Q: Which surface of the target, a bacterial SUI1 domain-containing protein, does this nanobody cover?

Target: MKKNKNKQDGIVYSTSNTFSTKNKESEIERETLLPEKQNLRVFIEKNHRGGKTVTLVKGFMGKENDLELLGKELKVKCGTGGSVKNGEIIIQGDVRNKVLEYLIKKGYKAK

Starting nanobody: QVQLVESGGGSAQPGGSLRLSCAVSGSTKFIISMGWFRQAPGKQRELVARITRLGISINYADSVKGRFTISRDNGWNTVYLQSNSLKPEDSAVYYCNVQKFPDGSDDEIEYWGQGTQVTVSS

Predicted starting complex, target first:
Amino acid sequence: MKKNKNKQDGIVYSTSNTFSTKNKESEIERETLLPEKQNLRVFIEKNHRGGKTVTLVKGFMGKENDLELLGKELKVKCGTGGSVKNGEIIIQGDVRNKVLEYLIKKGYKAK
Amino acid sequence: QVQLVESGGGSAQPGGSLRLSCAVSGSTKFIISMGWFRQAPGKQRELVARITRLGISINYADSVKGRFTISRDNGWNTVYLQSNSLKPEDSAVYYCNVQKFPDGSDDEIEYWGQGTQVTVSS
């Protein structure tokens, strides 16, 4: 299973049984769906440690870099911080209405 | 972090066509939008056309709607402006514009090309 552009050639730390599943998923990165084909869901959630409110955007289907770009755009639109984690966008604060407004303006199906 | 190089400018007759191209070198990872602006002598730079990455949003100046078409390649390495039915009023320096987030930053920035002259004779 060796190629000219080796993968594990020379280094085999088979750290574990989970690598094959992750490798398969990372090798098959889906194309980003057009906004009108996305079905985004936007939730308000309290941080279970600090009580701070966040707005979550779930359901994005596409490349990780495009999800990160959307996250950056939402942070700018809402004037607050946030991050992308586990395929979801996290925006600080109770800004669900601003997030929905922006997503709908950009052509996403969002609720 | 990116460099923009326009090409395709030049002279045209009224009613003629030119196709402008802008090559983007460097990282295209967090490009927000690409577009074309123009500036005639003594006038302010004005938007001509803009296309966004994540949404379906293409904006044209009213003065070019129906005559100009913006497009790009799949990799966002090149943006084009097909300029049809040219008029003397379209004579200007045309600038490519890219808005993006630099890696590791949420502060968007703009990049501009050096400009390419379009001259439509009267």
């Amino acid at each position: 299973m060796k190629k000219n552009k080796n993968k594990q050639d020379g280094i085999v730390y088979s750290t574990s049984n989970t690598f094959s599943t992750k490798n398969k998923e990372s090798e098959i990165e889906r194309e980003t769906l057009l906004p009108e084909k996305q079905n985004l869901r936007v939730f308000i959630e309290k941080n279970h440690r600090g009580g701070k409110t966040v707005t979550l955007v779930k359901g994005f289907m596409g490349k990780e870099n495009d999800l990160e770009l959307l996250g950056k755009e939402l942070k700018v639109k809402c004037g607050t911080g946030g991050s992308v984690k586990n395929g979801e966008i996290i925006i600080q604060g109770d800004v669900r209405n601003k997030v929905l407004e922006y997503l709908i303006k950009k052509g996403y199906k969002a609720k | 972090q990116v460099q923009l190089v326009e090409s395709g400018g030049g002279s045209a007759q009224p009613g003629g066509s030119l196709r402008l191209s802008c090559a983007v070198s460097g990282s295209t990872k967090f490009i927000i939008s690409m577009g074309w602006f123009r500036q005639a002598p003594g006038k302010q730079r004005e938007l001509v056309a803009r296309i966004t990455r994540l949404g379906i949003s293409i904006n044209y100046a009213d003065s070019v709607k129906g005559r100009f078409t913006i497009s790009r390649d799949n990799g966002w390495n090149t943006v084009y402006l097909q300029s049809n039915s040219l008029k003397p009023e379209d004579s200007a320096v045309y600038y490519c514009n890219v808005q993006k987030f630099p890696d590791g930053s949420d502060d968007e920035i703009e990049y501009w090309g050096q400009g390419t002259q379009v001259t439509v004779s009267s």

A: A mostly helical face, where the target's hydrophobic Leu69, Leu70 and Val76 lie among charged Asp66, Glu68, Lys72, Glu73 and Lys75. Numbering is sequential along each chain, not an antibody scheme. Every structure and effect on binding here is computed rather than measured.

Q: In the first trial, do the binder mutations Phe30 to Tyr, Arg53 to Gly and Asp106 to His weaken or strengthen binding?

A: They are predicted to weaken it greatly. Originally, Phe30 in CDR1 rests against target Glu68, Leu69 and Lys72. Arg53 in CDR2 forms a salt bridge with target Asp66, and Asp106 in CDR3 pairs with target Lys72 and Lys75. The variant has no reliable pose, so lost charge pairing is only a plausible cause.

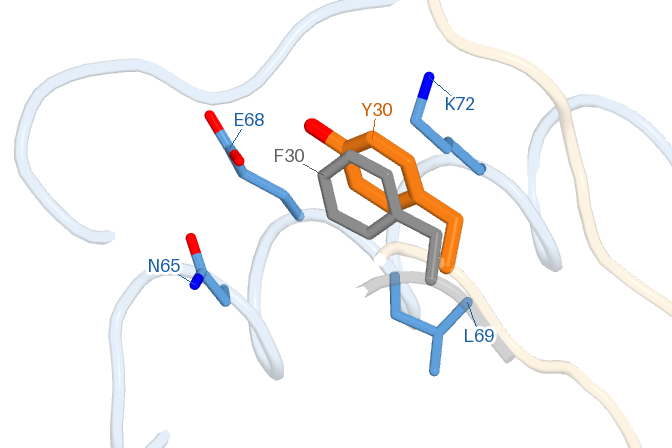
Phe30 to Tyr on the earlier pose, with the old side chain gray, the new one orange, and target Asn65, Glu68, Leu69 and Lys72 blue. Only one of the repeated predictions is pictured each time, with dashes for its possible hydrogen bonds; the discussion ignores those that don't recur across predictions.

Q: Is the variant with Arg53 to Met, Ile56 to Phe and Asp106 to Val a stronger binder than the parent sequence, the best design so far?

A: No, it is predicted to be far weaker, with no dependable placement. Ile56 in CDR2 only grazes target Pro35, while the other two mutations replace salt-bridging groups with hydrophobic ones, which may matter more.

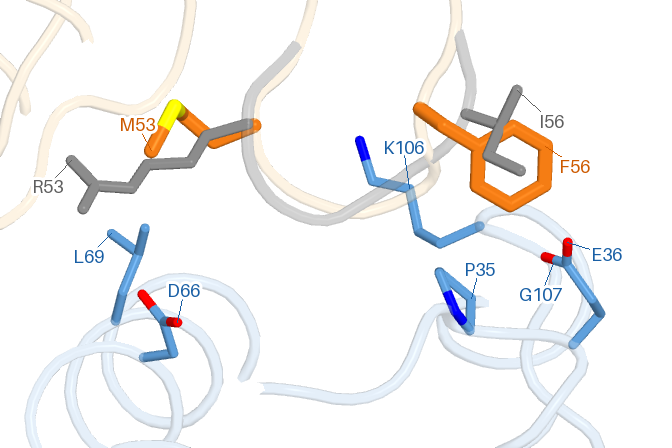
Ile56 to Phe and Arg53 to Met on the earlier pose, near target Pro35, Asp66 and Leu69.

Q: Can you tell me whether Phe30 to Ala improves affinity?

A: Predicted affinity drops sharply, and the pose becomes uncertain. A methyl group presumably cannot replace the ring that covers target Leu69 and the carbon chains of Glu68 and Lys72.

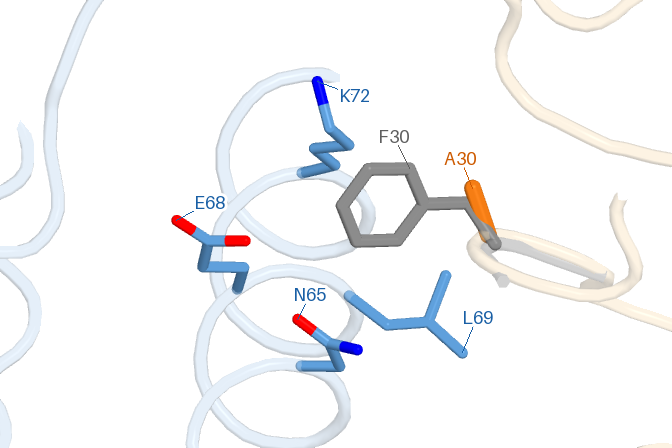
Phe30 to Ala on the earlier pose, facing target Glu68, Leu69 and Lys72.

Q: Do Thr52 to Gln, Arg53 to Met and Asp106 to Gln leave affinity intact?

A: No, computed affinity falls steeply, and no trustworthy pose emerges. Thr52 in CDR2 has no stable contact to lose, but the same salt bridges are removed again. Their individual worth is unresolved.

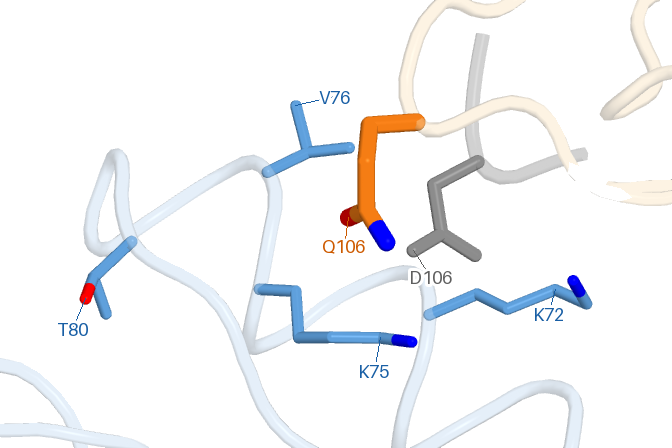
Asp106 to Gln on the earlier pose, beside target Lys72 and Lys75.

Q: Is the interaction likely to be reinforced by Leu54 to Asp?

A: No, it is predicted to be badly undermined. Leu54 in CDR2 sits against target Asp66, Leu69 and Leu70. The variant cannot be placed reliably, but a carboxylate would probably be costly to bury beside two leucines and another acid.

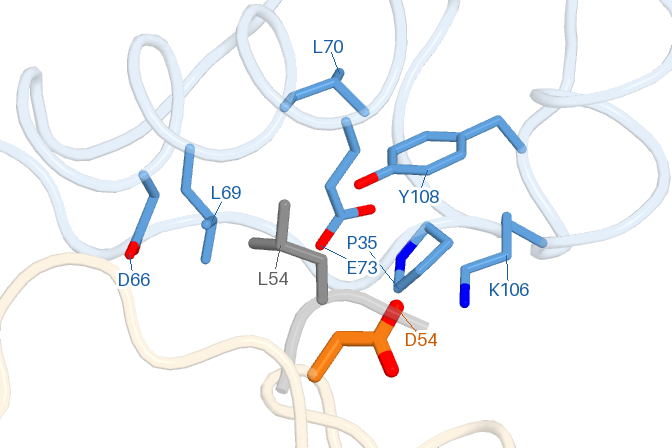
Leu54 to Asp on the earlier pose, near target Asp66, Leu69 and Leu70.

Q: What happens with Arg53 to Phe and Leu54 to Trp?

A: Modelled binding gets much weaker, with no settled pose. Phenylalanine cannot pair with target Asp66, and tryptophan may crowd target Leu69 and Leu70. Either could be responsible.

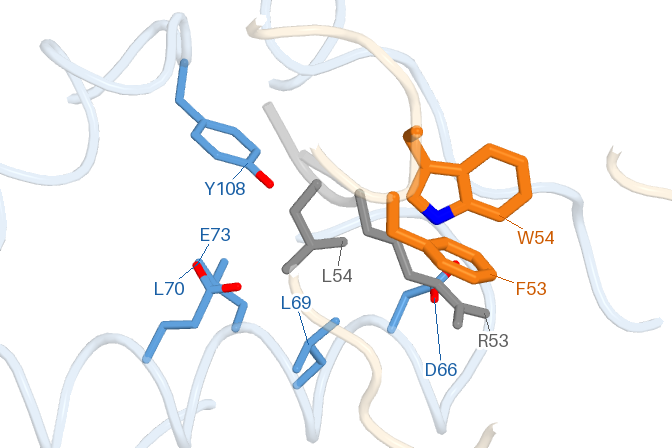
Leu54 to Trp and Arg53 to Phe on the earlier pose, near target Asp66, Leu69 and Leu70.

Q: With Phe30 to Gly and Ile56 to Gly, is binding poorer or stronger than for the parent sequence?

A: Far poorer, by prediction, and the binder's position is unclear. Losing the ring over target Leu69 could suffice, as the alanine trial suggests.

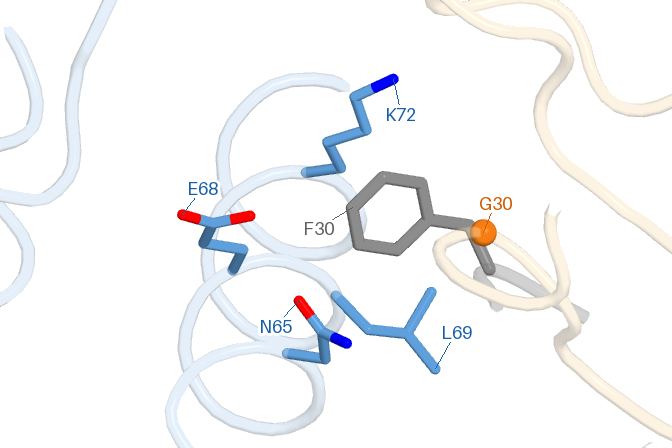
Phe30 to Gly, with target Glu68, Leu69 and Lys72.

Q: Is the Ile31 to Trp variant a stronger binder?

A: No, it is predicted to be weaker. Either side chain at this CDR1 position only brushes target Leu69, so that contact doesn't explain the loss. The pose shifts, perhaps to accommodate the bulk.

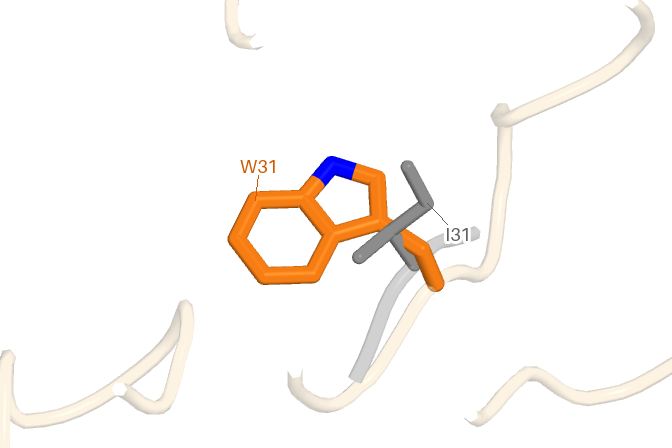
Ile31 to Trp, with the old binder laid onto the new pose and no target residue close enough to draw.

Q: Would Phe30 to Leu, Ser105 to Lys and Asp106 to Glu improve affinity?

A: No, predicted affinity drops. Leu30 keeps target Leu69 but loses Glu68 and Lys72, while Glu106 pairs with target Lys72 but not Lys75. Position 105 in CDR3 retains its backbone hydrogen bond to target Lys72. Both conservative swaps shed contacts and may share the blame.

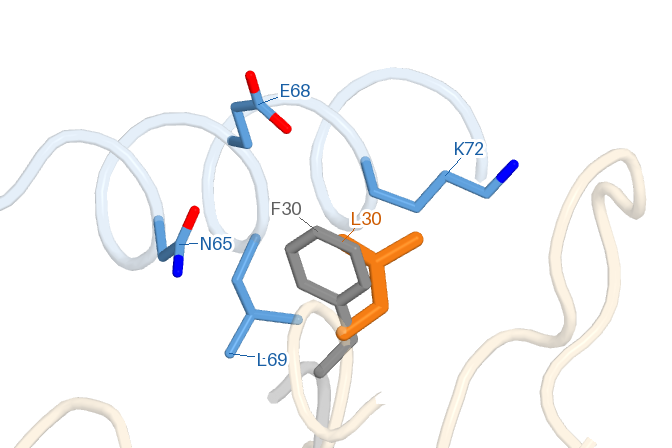
Phe30 to Leu, with target Glu68, Leu69 and Lys72.

Q: Does affinity stay intact with Lys29 to Leu, Leu54 to Tyr and Phe101 to Ile?

A: No, a large drop is predicted. In the parent sequence, Lys29 in CDR1 touches target Asn65, and Phe101 in CDR3 spans target Leu69, Lys72, Glu73 and Val76. With Leu54 also replaced and no credible pose, the cause cannot be narrowed to one loop.

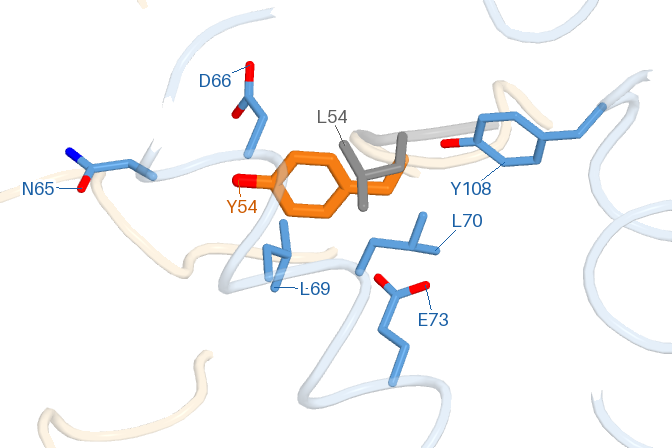
Leu54 to Tyr on the earlier pose, near target Asp66, Leu69 and Leu70.

Q: Are Met34 to Leu and Thr52 to Glu likely to reinforce the interaction?

A: Yes, it is predicted to be reinforced, and this becomes the parent sequence. Unlike threonine, Glu52 forms a salt bridge with target Lys106. Binder Ile56 also gains a backbone-to-backbone hydrogen bond with that lysine and contact with target Gly107. Position 34 in CDR1 has no lasting contact before or after, so the new charge pair is the likelier cause, though it is not tested alone.

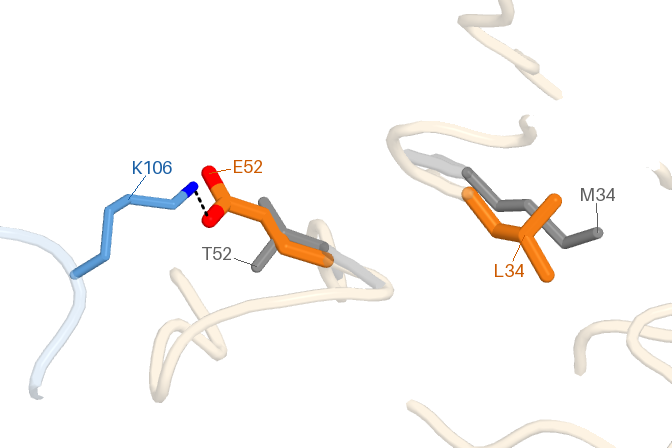
Thr52 to Glu and Met34 to Leu, with target Lys106.

Q: What happens if we go with Phe30 to Tyr and Ile56 to Val?

A: Predicted binding is roughly unchanged, so neither is kept. Tyr30 preserves the ring's contacts with target Glu68, Leu69 and Lys72 and adds a hydrogen bond to Glu68, but loses Asn65. Val56 keeps target Pro35 while losing Lys106 and Gly107. Gains and losses may cancel.

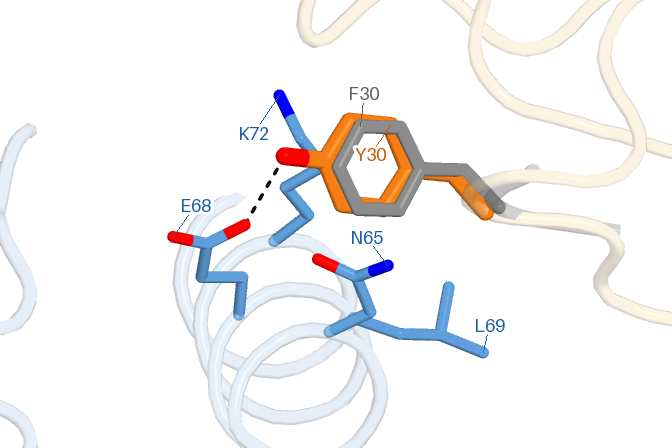
Phe30 to Tyr, with target Asn65, Glu68, Leu69 and Lys72.

Q: Do Leu54 to Ile, Phe101 to Leu and Asp106 to Ser make binding poorer or stronger?

A: Much poorer, in the prediction, with no convincing pose. Two side chains around target Leu69 change shape, and the charge facing target Lys72 and Lys75 disappears. All three could contribute.

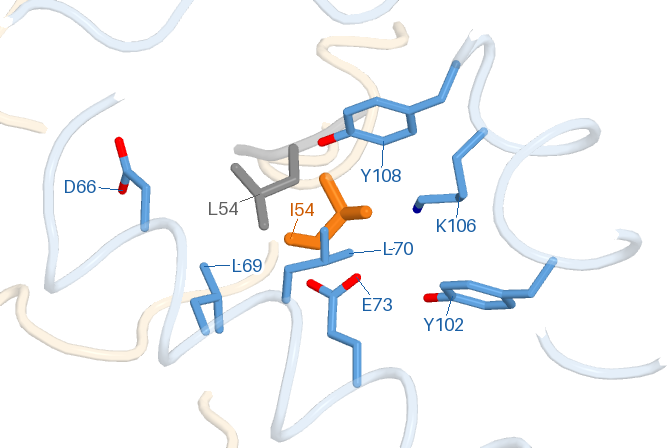
Leu54 to Ile on the earlier pose, near target Asp66, Leu69 and Leu70.

Q: Is the Glu108 to Pro variant stronger than the parent sequence?

A: Yes, it is predicted to be stronger and is carried forward. Glu108 in CDR3 has no persistent contact, whereas proline lightly touches target Val76. Binder Asp106 also now nestles against target Lys75. Proline restricts the backbone, so it may steady the loop in a useful shape.

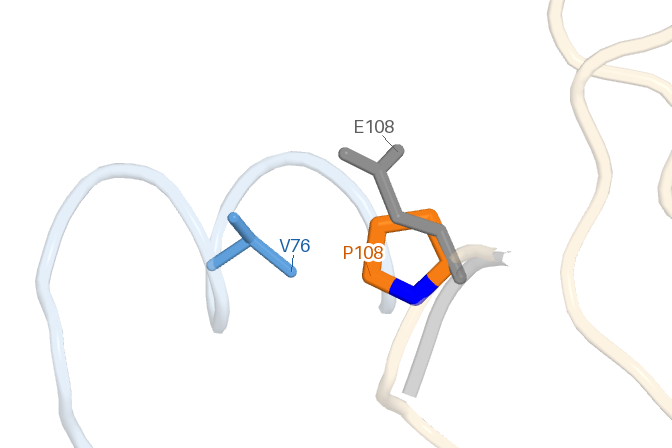
Glu108 to Pro, with target Val76.

Q: Can you say whether Ile56 to Gly, Ile58 to Pro and Gly104 to Asp improve affinity?

A: Yes, computed affinity improves, and all three join the parent sequence. The contacts don't explain why. Ile56 leans on target Pro35, whereas Gly56 merely skims target Leu34 and Pro35. Positions 58 in CDR2 and 104 in CDR3 make no consistent contact in either form.

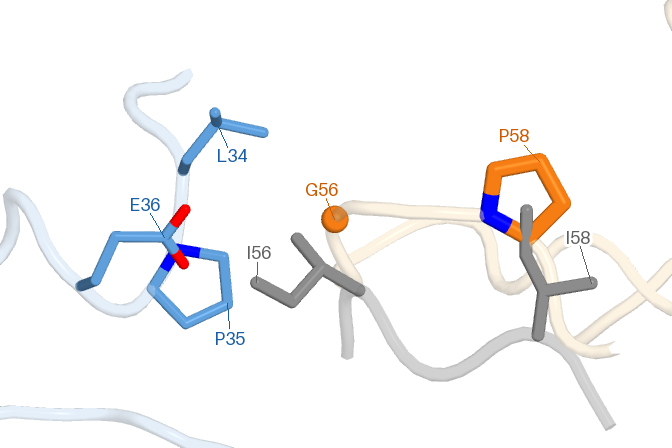
Ile56 to Gly and Ile58 to Pro, with target Leu34, Pro35 and Glu36.

Q: Does Phe101 to Leu leave affinity intact?

A: No, predicted affinity drops sharply, so phenylalanine stays. Leucine retains target Lys72 but loses Leu69, Glu73 and Val76, and binder Asp106 loses its close fit against target Lys75. A new backbone hydrogen bond from binder Asp103 to target Lys72 apparently cannot replace the ring's broad coverage.

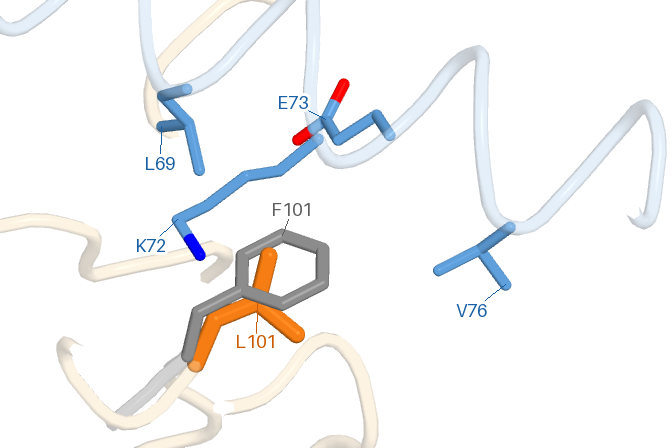
Phe101 to Leu, with target Leu69, Lys72, Glu73 and Val76.

Q: Which design is best overall?

A: The one carrying Met34 to Leu, Thr52 to Glu, Ile56 to Gly, Ile58 to Pro, Gly104 to Asp and Glu108 to Pro. It is predicted to bind far better than the start, with a confidently modelled interface.

Its sequence: QVQLVESGGGSAQPGGSLRLSCAVSGSTKFIISLGWFRQAPGKQRELVARIERLGGSPNYADSVKGRFTISRDNGWNTVYLQSNSLKPEDSAVYYCNVQKFPDDSDDPIEYWGQGTQVTVSS

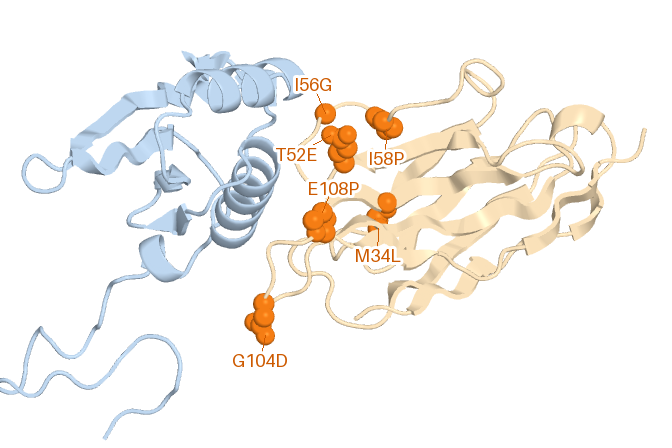
The whole final complex, target pale blue and binder pale orange, with side chains that differ from the start as orange spheres.

Q: What does this target want from a binder?

A: The predictions favor hydrophobic cover around target Leu69: an aromatic ring at binder position 30, leucine at 54 and phenylalanine at 101. Around that core they favor complementary charges, with binder Arg53 facing target Asp66, binder Asp106 facing target Lys72 and Lys75, and binder Glu52 facing target Lys106, although these positions are only mutated alongside others. At the edge, they favor proline at binder position 108.

They argue against shrinking either ring, putting aspartate at 54 or tryptophan at 31, and stripping away the salt bridges. Every predicted gain preserves the core and changes its surroundings.